# Shaping a minibinder against a PilZ domain protein

The target, a PilZ domain protein from unclassified Candidatus Hydrogenedentes: MSGYREKRGQIRSVVPMRVEVRLESGVLVEGRAANISMNGLFFLTEFSLPLGCGVRVYLTHEDRPNEHIVCSGKVSRLGDWGIAIAFDQINPAHMEILYRYIRYNGASASR

The starting design, a 64-residue helical minibinder: MSIEAILRELERIIKEIPAKSREYKRAGMMLLRHAQESKDDDEKRDIIRIIIRLLRQYRREQRQ

Structure prediction before any mutation:
């Protein structure tokens, strides 16, 4: 599935990303991204996290396992099959990389 | 304000980022180049929003 444009022109796309979410307590929650934008993501997981809790997010494209995208954020919504996270900060070195994954919907996987 | 006028203003702001803030300056310049090279106005607008987000994030870190 290719990305789609939200009401305000923000691209959301389905990108093959593994998601690791770490709390200050050291708790780790893993899942797969269902959709992602520059403002946040929704990821599929069996676990729950407290609404509003601060988190550090590590994203890894399946085709680039040694390249991580690091963000900070907060749990913004709890769903039946996953968790939405609103990003607060994206590592500046990773912003272009994340945008390229979202814009190309993983089409650049051969690189 | 036109897309091109906005990009010129953002270029000026990014070039003023001090060399010690290397990651922010480099990220801003890379995003700017991507927007300037794009032929898709929606993509240019997307990248402009990302640059603005980068600059807001930069300013917050300067206040800490």
């Amino acid at each position: 599935m290719s990305g789609y444009r939200e009401k305000r022109g923000q691209i959301r796309s389905v990108v093959p990303m593994r998601v690791e979410v770490r709390l200050e307590s050291g708790v780790l929650v893993e899942g797969r991204a269902a959709n992602i934008s520059m403002n946040g993501l929704f990821f599929l997981t069996e676990f729950s996290l407290p609404l509003g809790c601060g988190v550090r997010v590590y994203l890894t494209h399946e085709d680039r396992p040694n390249e991580h995208i690091v963000c900070s954020g907060k749990v913004s919504r709890l769903g039946d099959w996953g968790i939405a996270i609103a990003f607060d900060q994206i590592n500046p070195a990773h912003m272009e990389i994340l945008y390229r994954y979202i814009r190309y919907n993983g089409a650049s996987a051969s690189r | 304000m036109s897309i091109e006028a906005i990009l010129r203003e953002l270029e000026r702001i990014i070039k003023e980022i001090p060399a010690k803030s290397r990651e922010y300056k480099r990220a801003g310049m890379m995003l700017l180049r991507h927007a300037q090279e794009s032929k898709d106005d929606d993509e240019k607008r997307d990248i402009i929003r990302i640059i603005i987000r980068l600059l807001r994030q930069y300013r917050r870190e300067q206040r800490q």

The site centres on a target helix that presents P92, M95, E96, Y99 and R103. Beside it lie the loop residues M38, N39 and I90, and the strand residues R5, I11 and Q89. The binder covers this surface with its second and third helices.

Every structure and outcome here is computed, with no affinity measured. In each round, a script edits the best design so far, which we call the reference.

## The target helix and its surroundings

Round 1 makes A27F in the binder's helix 2, where the alanine rests on target P92. Relative to the starting design, the edit makes the predicted interaction stronger. The phenyl ring reaches across target M95, E96 and Y99, probably covering surface that a methyl group leaves open. Other contacts shift too: binder R26 gains a salt bridge to target E96, while binder I47 leaves target Y99. A27F enters the reference.

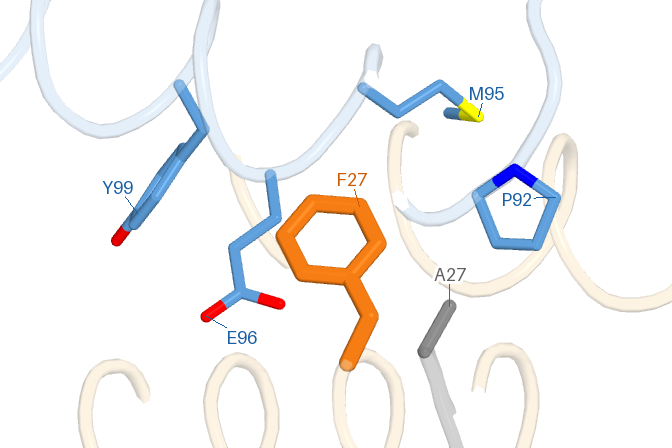
A27F beside target P92, M95, E96 and Y99, with the old side chain gray, the new one orange and target residues blue. These views use one predicted model apiece and draw its polar contacts as dashes; the text goes by what most predictions agree on, which may be fewer bonds.

Round 2 tries D42Q in helix 3, where the aspartate has a backbone hydrogen bond with target R5. With this variant, binding is expected to stay about level. The glutamine makes no lasting contact, so that bond seems to contribute little. The reference keeps D42.

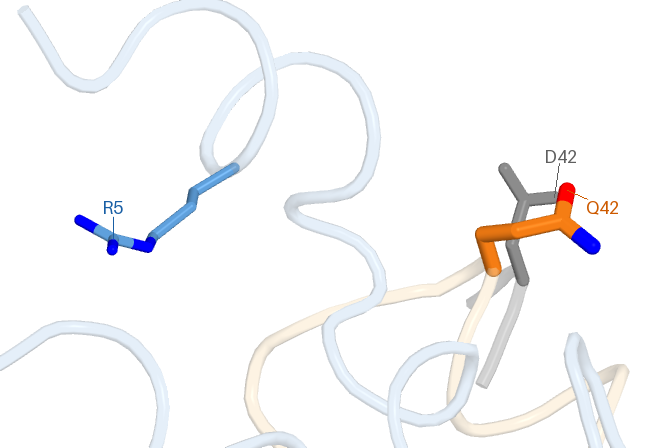
D42Q and target R5.

Round 3 pairs L31V with H34Y. Binder L31 leans on target Y99, while H34 hydrogen-bonds to Y99 and lies against both it and target R103. Once the pair is introduced, the modelled interaction weakens. Both new residues keep the packing partners, but Y34 lacks the hydrogen bond. That loss or the shorter reach of valine could be responsible, and neither edit is kept.

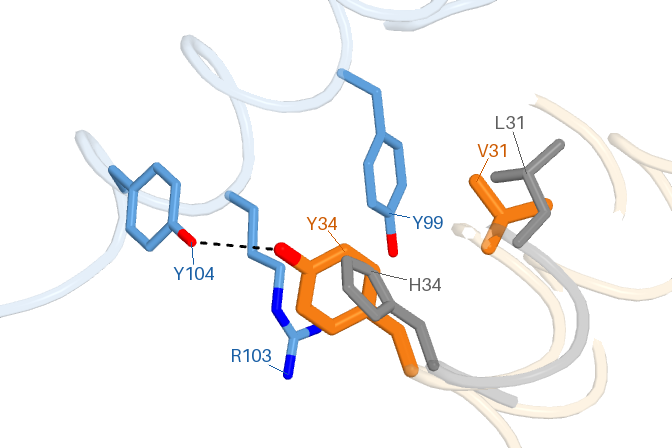
H34Y and L31V near target Y99, R103 and Y104.

## The patch at target M95 and Y99

Round 4 makes F27Y, adding a hydroxyl to the binder ring that covers target M95, E96 and Y99. For this variant, the predicted strength of binding shrinks sharply. The complex has no reliable placement, so there are no new contacts to interpret. Plausibly the hydroxyl crowds a snug site or is buried without a hydrogen-bonding partner. F27 stays.

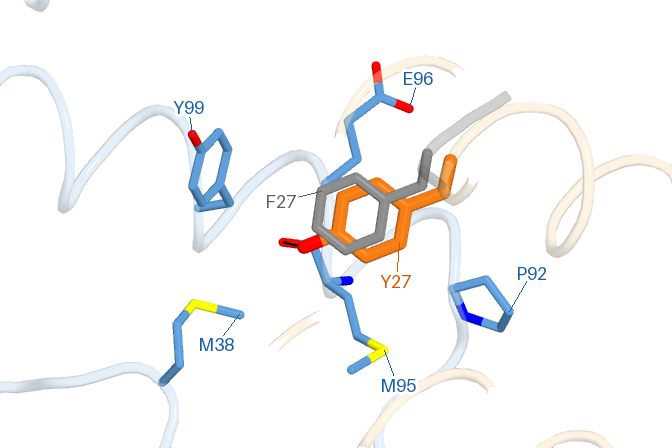
F27Y among target M38, P92, M95, E96 and Y99.

Round 5 tries L31K, replacing the binder leucine that sits against target Y99. When the lysine is introduced, computed binding declines steeply. Again the binder cannot be placed with confidence. The likely cost is a charge in a nonpolar contact, perhaps compounded by repulsion from target R103. L31 stays.

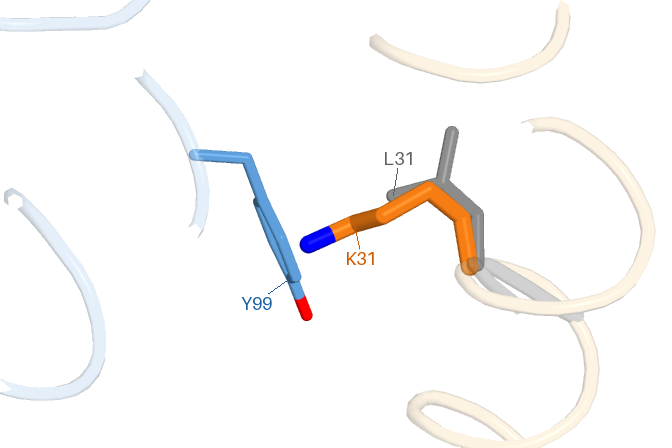
L31K beside target Y99, with the variant laid onto the earlier design's pose.

Round 6 combines I50M and L54I in helix 3. Binder I50 touches target M38 and Y99, and L54 touches target M95. The predicted verdict is a loss. Both replacements are hydrophobic and meet the same partners, so the contacts alone do not explain it. A flexible methionine or a β-branched isoleucine may simply fit less well. Both edits are dropped.

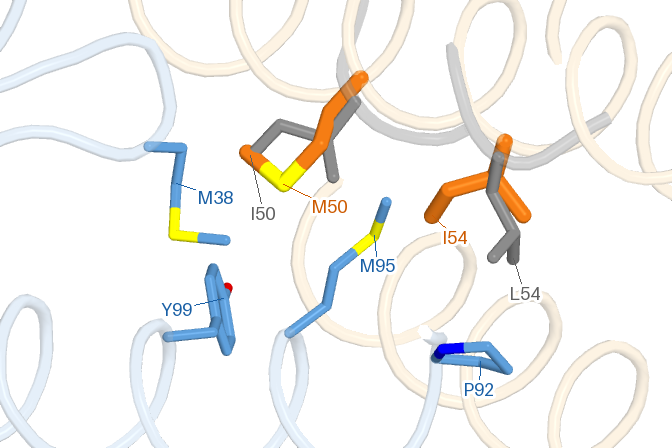
I50M and L54I with target M38, P92, M95 and Y99.

Round 7 makes L31M, again at the binder leucine on target Y99. Relative to the reference, this makes the predicted interaction weaker. Methionine still reaches Y99, but binder F27 loses its contact with that ring, while binder L54 picks up target P92. Leucine's shape may help seat its neighbours in a way that hydrophobicity alone cannot. The reference is unchanged.

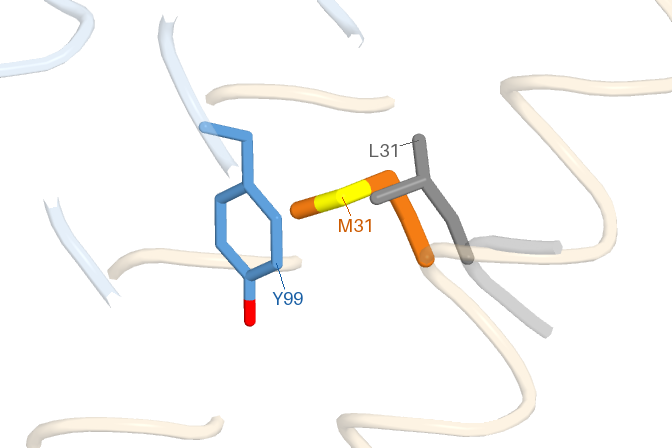
L31M against target Y99.

## The arginines at target R5 and R103

Round 8 tries D46E, lengthening a binder aspartate that forms a salt bridge with target R5. Binding is expected to remain about level with the reference. The glutamate gives up R5, settles against target Q10 and I11, and hydrogen-bonds to the I11 backbone. This looks like an even trade, and D46 is retained.

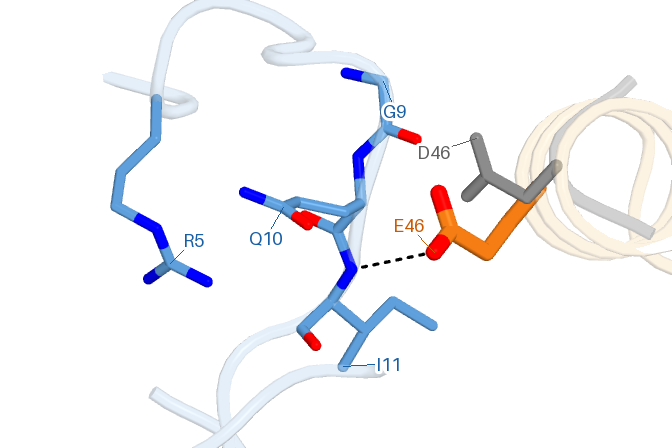
D46E near target R5, G9, Q10 and I11.

Round 9 joins H34W with D42Q. Binder H34 contacts target Y99 and R103, with a hydrogen bond to Y99, and D42 has its backbone bond with target R5. Once both edits are in, the modelled interaction weakens greatly. Tryptophan touches both of the histidine's partners but loses the hydrogen bond, Q42 has no stable contact, and binder M30 comes off Y99. Since D42Q alone is about neutral, suspicion falls on the bulky indole. Neither edit goes forward.

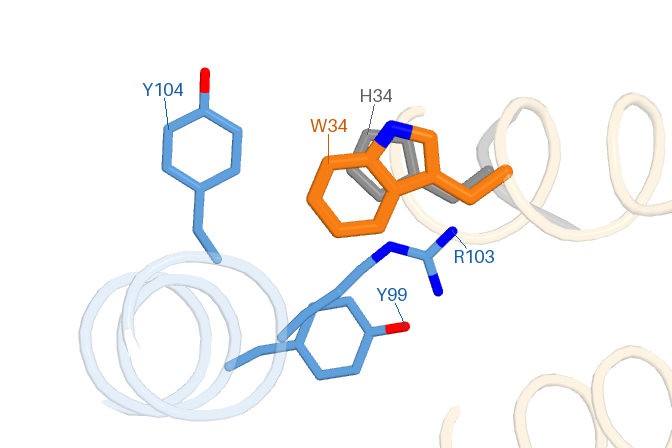
H34W with target Y99, R103 and Y104.

Round 10 makes H34D, at the same binder histidine beside target Y99 and R103. For this variant, the predicted strength of binding grows. Aspartate preserves the packing and the Y99 hydrogen bond and adds a salt bridge to R103; binder M30 also reaches target R100. A small acid probably suits this spot because it satisfies both the tyrosine and the arginine, whereas the two large aromatics each forfeit the hydrogen bond. H34D joins the reference.

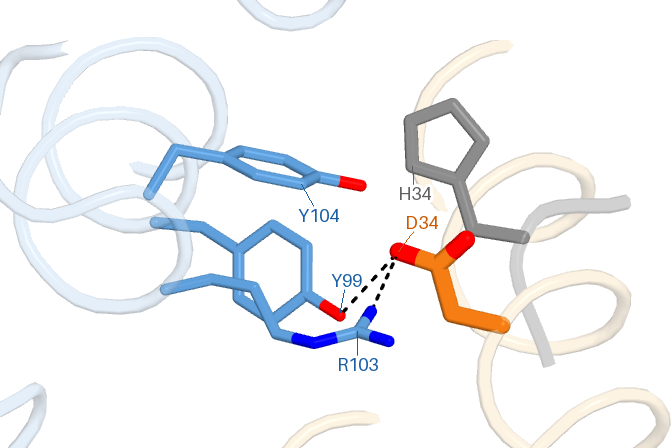
H34D with target Y99, R103 and Y104.

## Target P92, M95 and the adjoining loops

Round 11 tries L54F at the binder leucine resting on target M95. When it is introduced, computed binding declines. Despite its size, the phenylalanine only grazes M95. Binder R53 trades a hydrogen bond with the target's M38 backbone for one with the F87 backbone, and binder Q57 moves against M95. The ring apparently fits poorly enough to rearrange its neighbours. L54 stays.

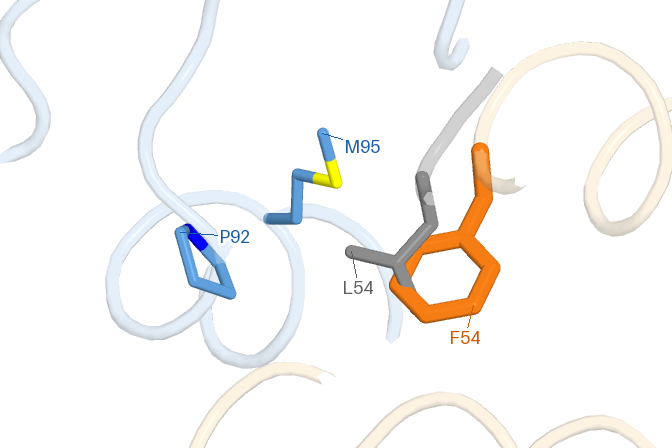
L54F near target P92 and M95.

Round 12 makes F27R, replacing the binder ring over target M95, E96 and Y99. The predicted verdict is a heavy loss, and no dependable pose emerges. Arginine might in principle pair with E96, but together with F27Y this suggests that the position needs a wholly nonpolar side chain. F27 remains.

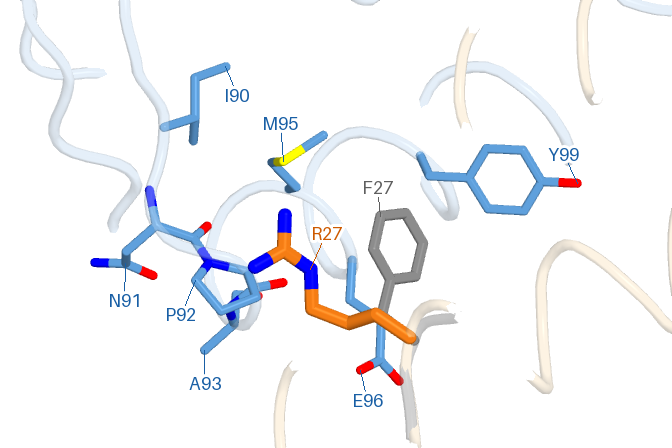
F27R along the target stretch from I90 to Y99, with the variant laid onto the earlier design's pose.

Round 13 brings Y24L, L31E, D46Y and R53Q together. In the reference, binder Y24 sits on target P92, L31 on Y99, and D46 against G9 and Q10, while R53 hydrogen-bonds to target N39 and the M38 backbone. Relative to the reference, the set makes the predicted interaction much weaker. The binder's position is too uncertain to read contacts from. L31E is a suspect, since lysine there also fares badly, but the four effects cannot be separated. All are discarded.

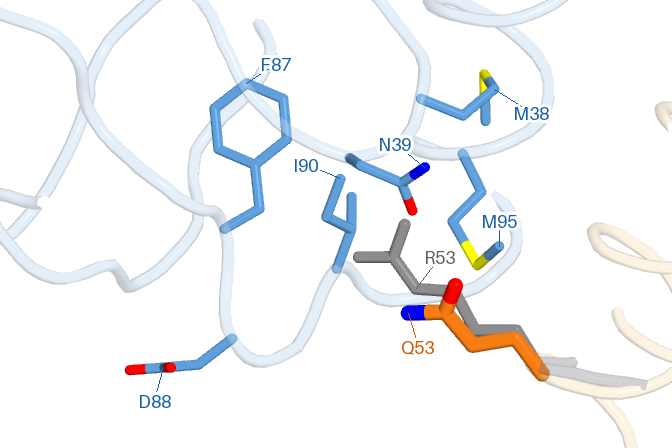
R53Q near target M38, N39, F87, D88, I90 and M95, with the variant laid onto the earlier design's pose.

Round 14 combines E23K, E43D, R53Y and Q57L. Binder E23 touches target P92 and A93, and E43 touches target R8 and forms a salt bridge with R103. Binder R53 bonds to target N39 and the M38 backbone, and Q57 to the I90 backbone. For this set, binding is expected to decrease. K23 keeps only A93, and D43 only the salt bridge. Y53 switches to backbone bonds with target D88 and I90 and lies against I90 and M95, which L57 merely brushes. Losing the original hydrogen bonds at 53 and 57 may outweigh the new ones, though no edit is isolated. The reference stands.

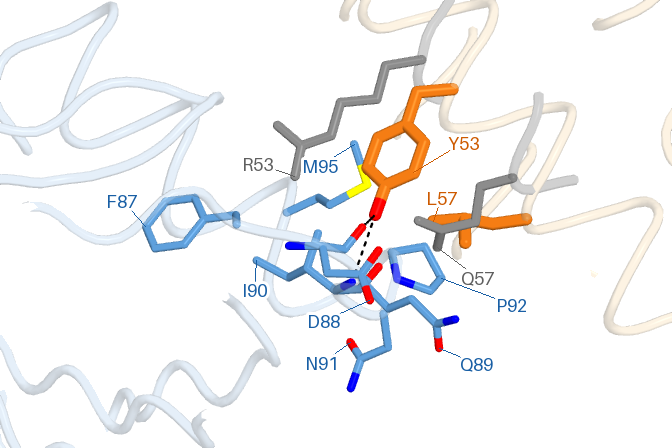
R53Y and Q57L beside the target stretch from F87 to P92, and M95.

## The flanks of the site and the binder's outer positions

Round 15 pairs M30I with E43D. Binder M30 spans target E96, Y99 and R100, while E43 touches target R8 and pairs with R103. Once these edits are introduced, the modelled interaction strengthens. I30 contacts only E96, and D43 holds the R103 salt bridge without R8. The contacts do not explain the gain, although shorter, less mobile side chains may cost less to order on binding. Both edits go forward, with neither credited alone.

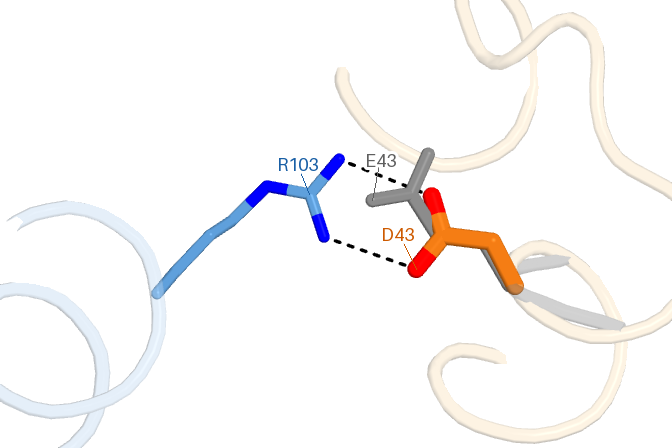
E43D and target R103, with the old binder laid onto the new pose.

Round 16 makes R8D, L10G, E23A and R53K. The binder's R8 and L10, in helix 1, have no lasting target contact. Binder E23 lies on target P92 and A93, and R53 bonds to target N39 and the M38 backbone. For this variant, the predicted strength of binding grows. D8 and G10 remain clear of the target, and A23 keeps both contacts. K53 retains the N39 bond, drops M38 and lies against M95. Removing a charge beside P92 or bringing lysine's aliphatic stem onto M95 could help, but the cause is unresolved. All four enter the reference.

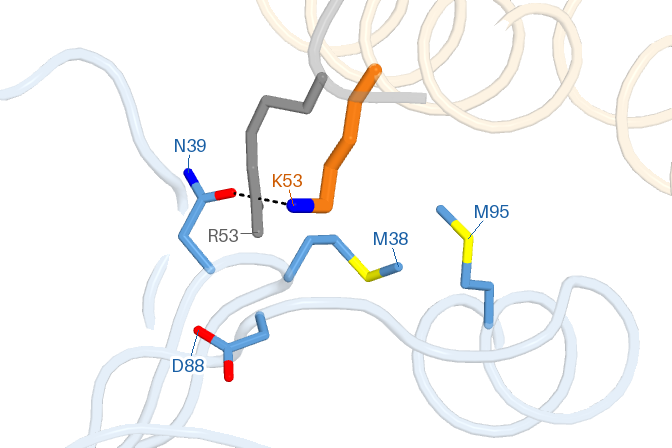
R53K with target M38, N39, D88 and M95.

Round 17 tries Q62M near the end of helix 3, where the glutamine has no regular contact with the target. When it is introduced, computed binding holds about steady. Methionine finds no partner either, as one would expect so far from the site. Q62 is kept.

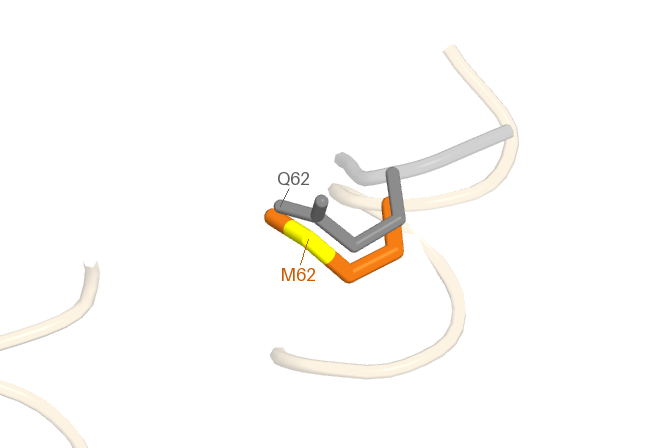
Q62M, with no target residue close enough to be drawn.

## The complex as a whole

The best design is the reference from round 16, carrying R8D, L10G, E23A, A27F, M30I, H34D, E43D and R53K. Its interface is confidently modelled, and it is predicted to bind far better than the start.

Its sequence: MSIEAILDEGERIIKEIPAKSRAYKRFGMILLRDAQESKDDDDKRDIIRIIIKLLRQYRREQRQ

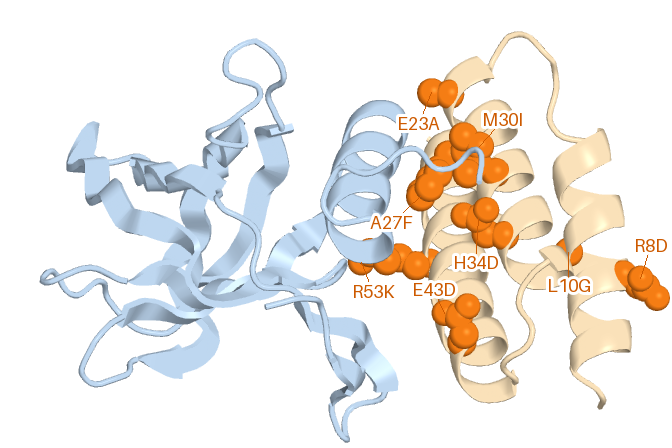
The whole final complex, with the target pale blue, the binder pale orange and the side chains that differ from the start as orange spheres.

## What this target wants

The predictions favor a closely fitted nonpolar core over target M95 and Y99. Binder F27 spans the two, L31 sits on Y99, L54 on M95, and I50 between target M38 and Y99. Binder A23 and Y24 cover target P92, and I30 rests on E96.

Around that core, they favor complementary polar groups. A small acid at binder 34 pairs with target R103 and, in the final model, hydrogen-bonds to target Y99 and Y104. Binder D43 also meets R103, R26 pairs with target E96, K53 bonds to target N39, and Q57 to the target's I90 backbone, though these are not tested singly. Binder positions 42, 46 and 62 tolerate the single edits tried.

The predictions argue most strongly against a hydroxyl or positive charge at binder 27, a charge at 31, and probably a large aromatic at 34. Even hydrophobic replacements for L31 and L54 lower the expected binding, so shape appears to matter here as much as nonpolar character.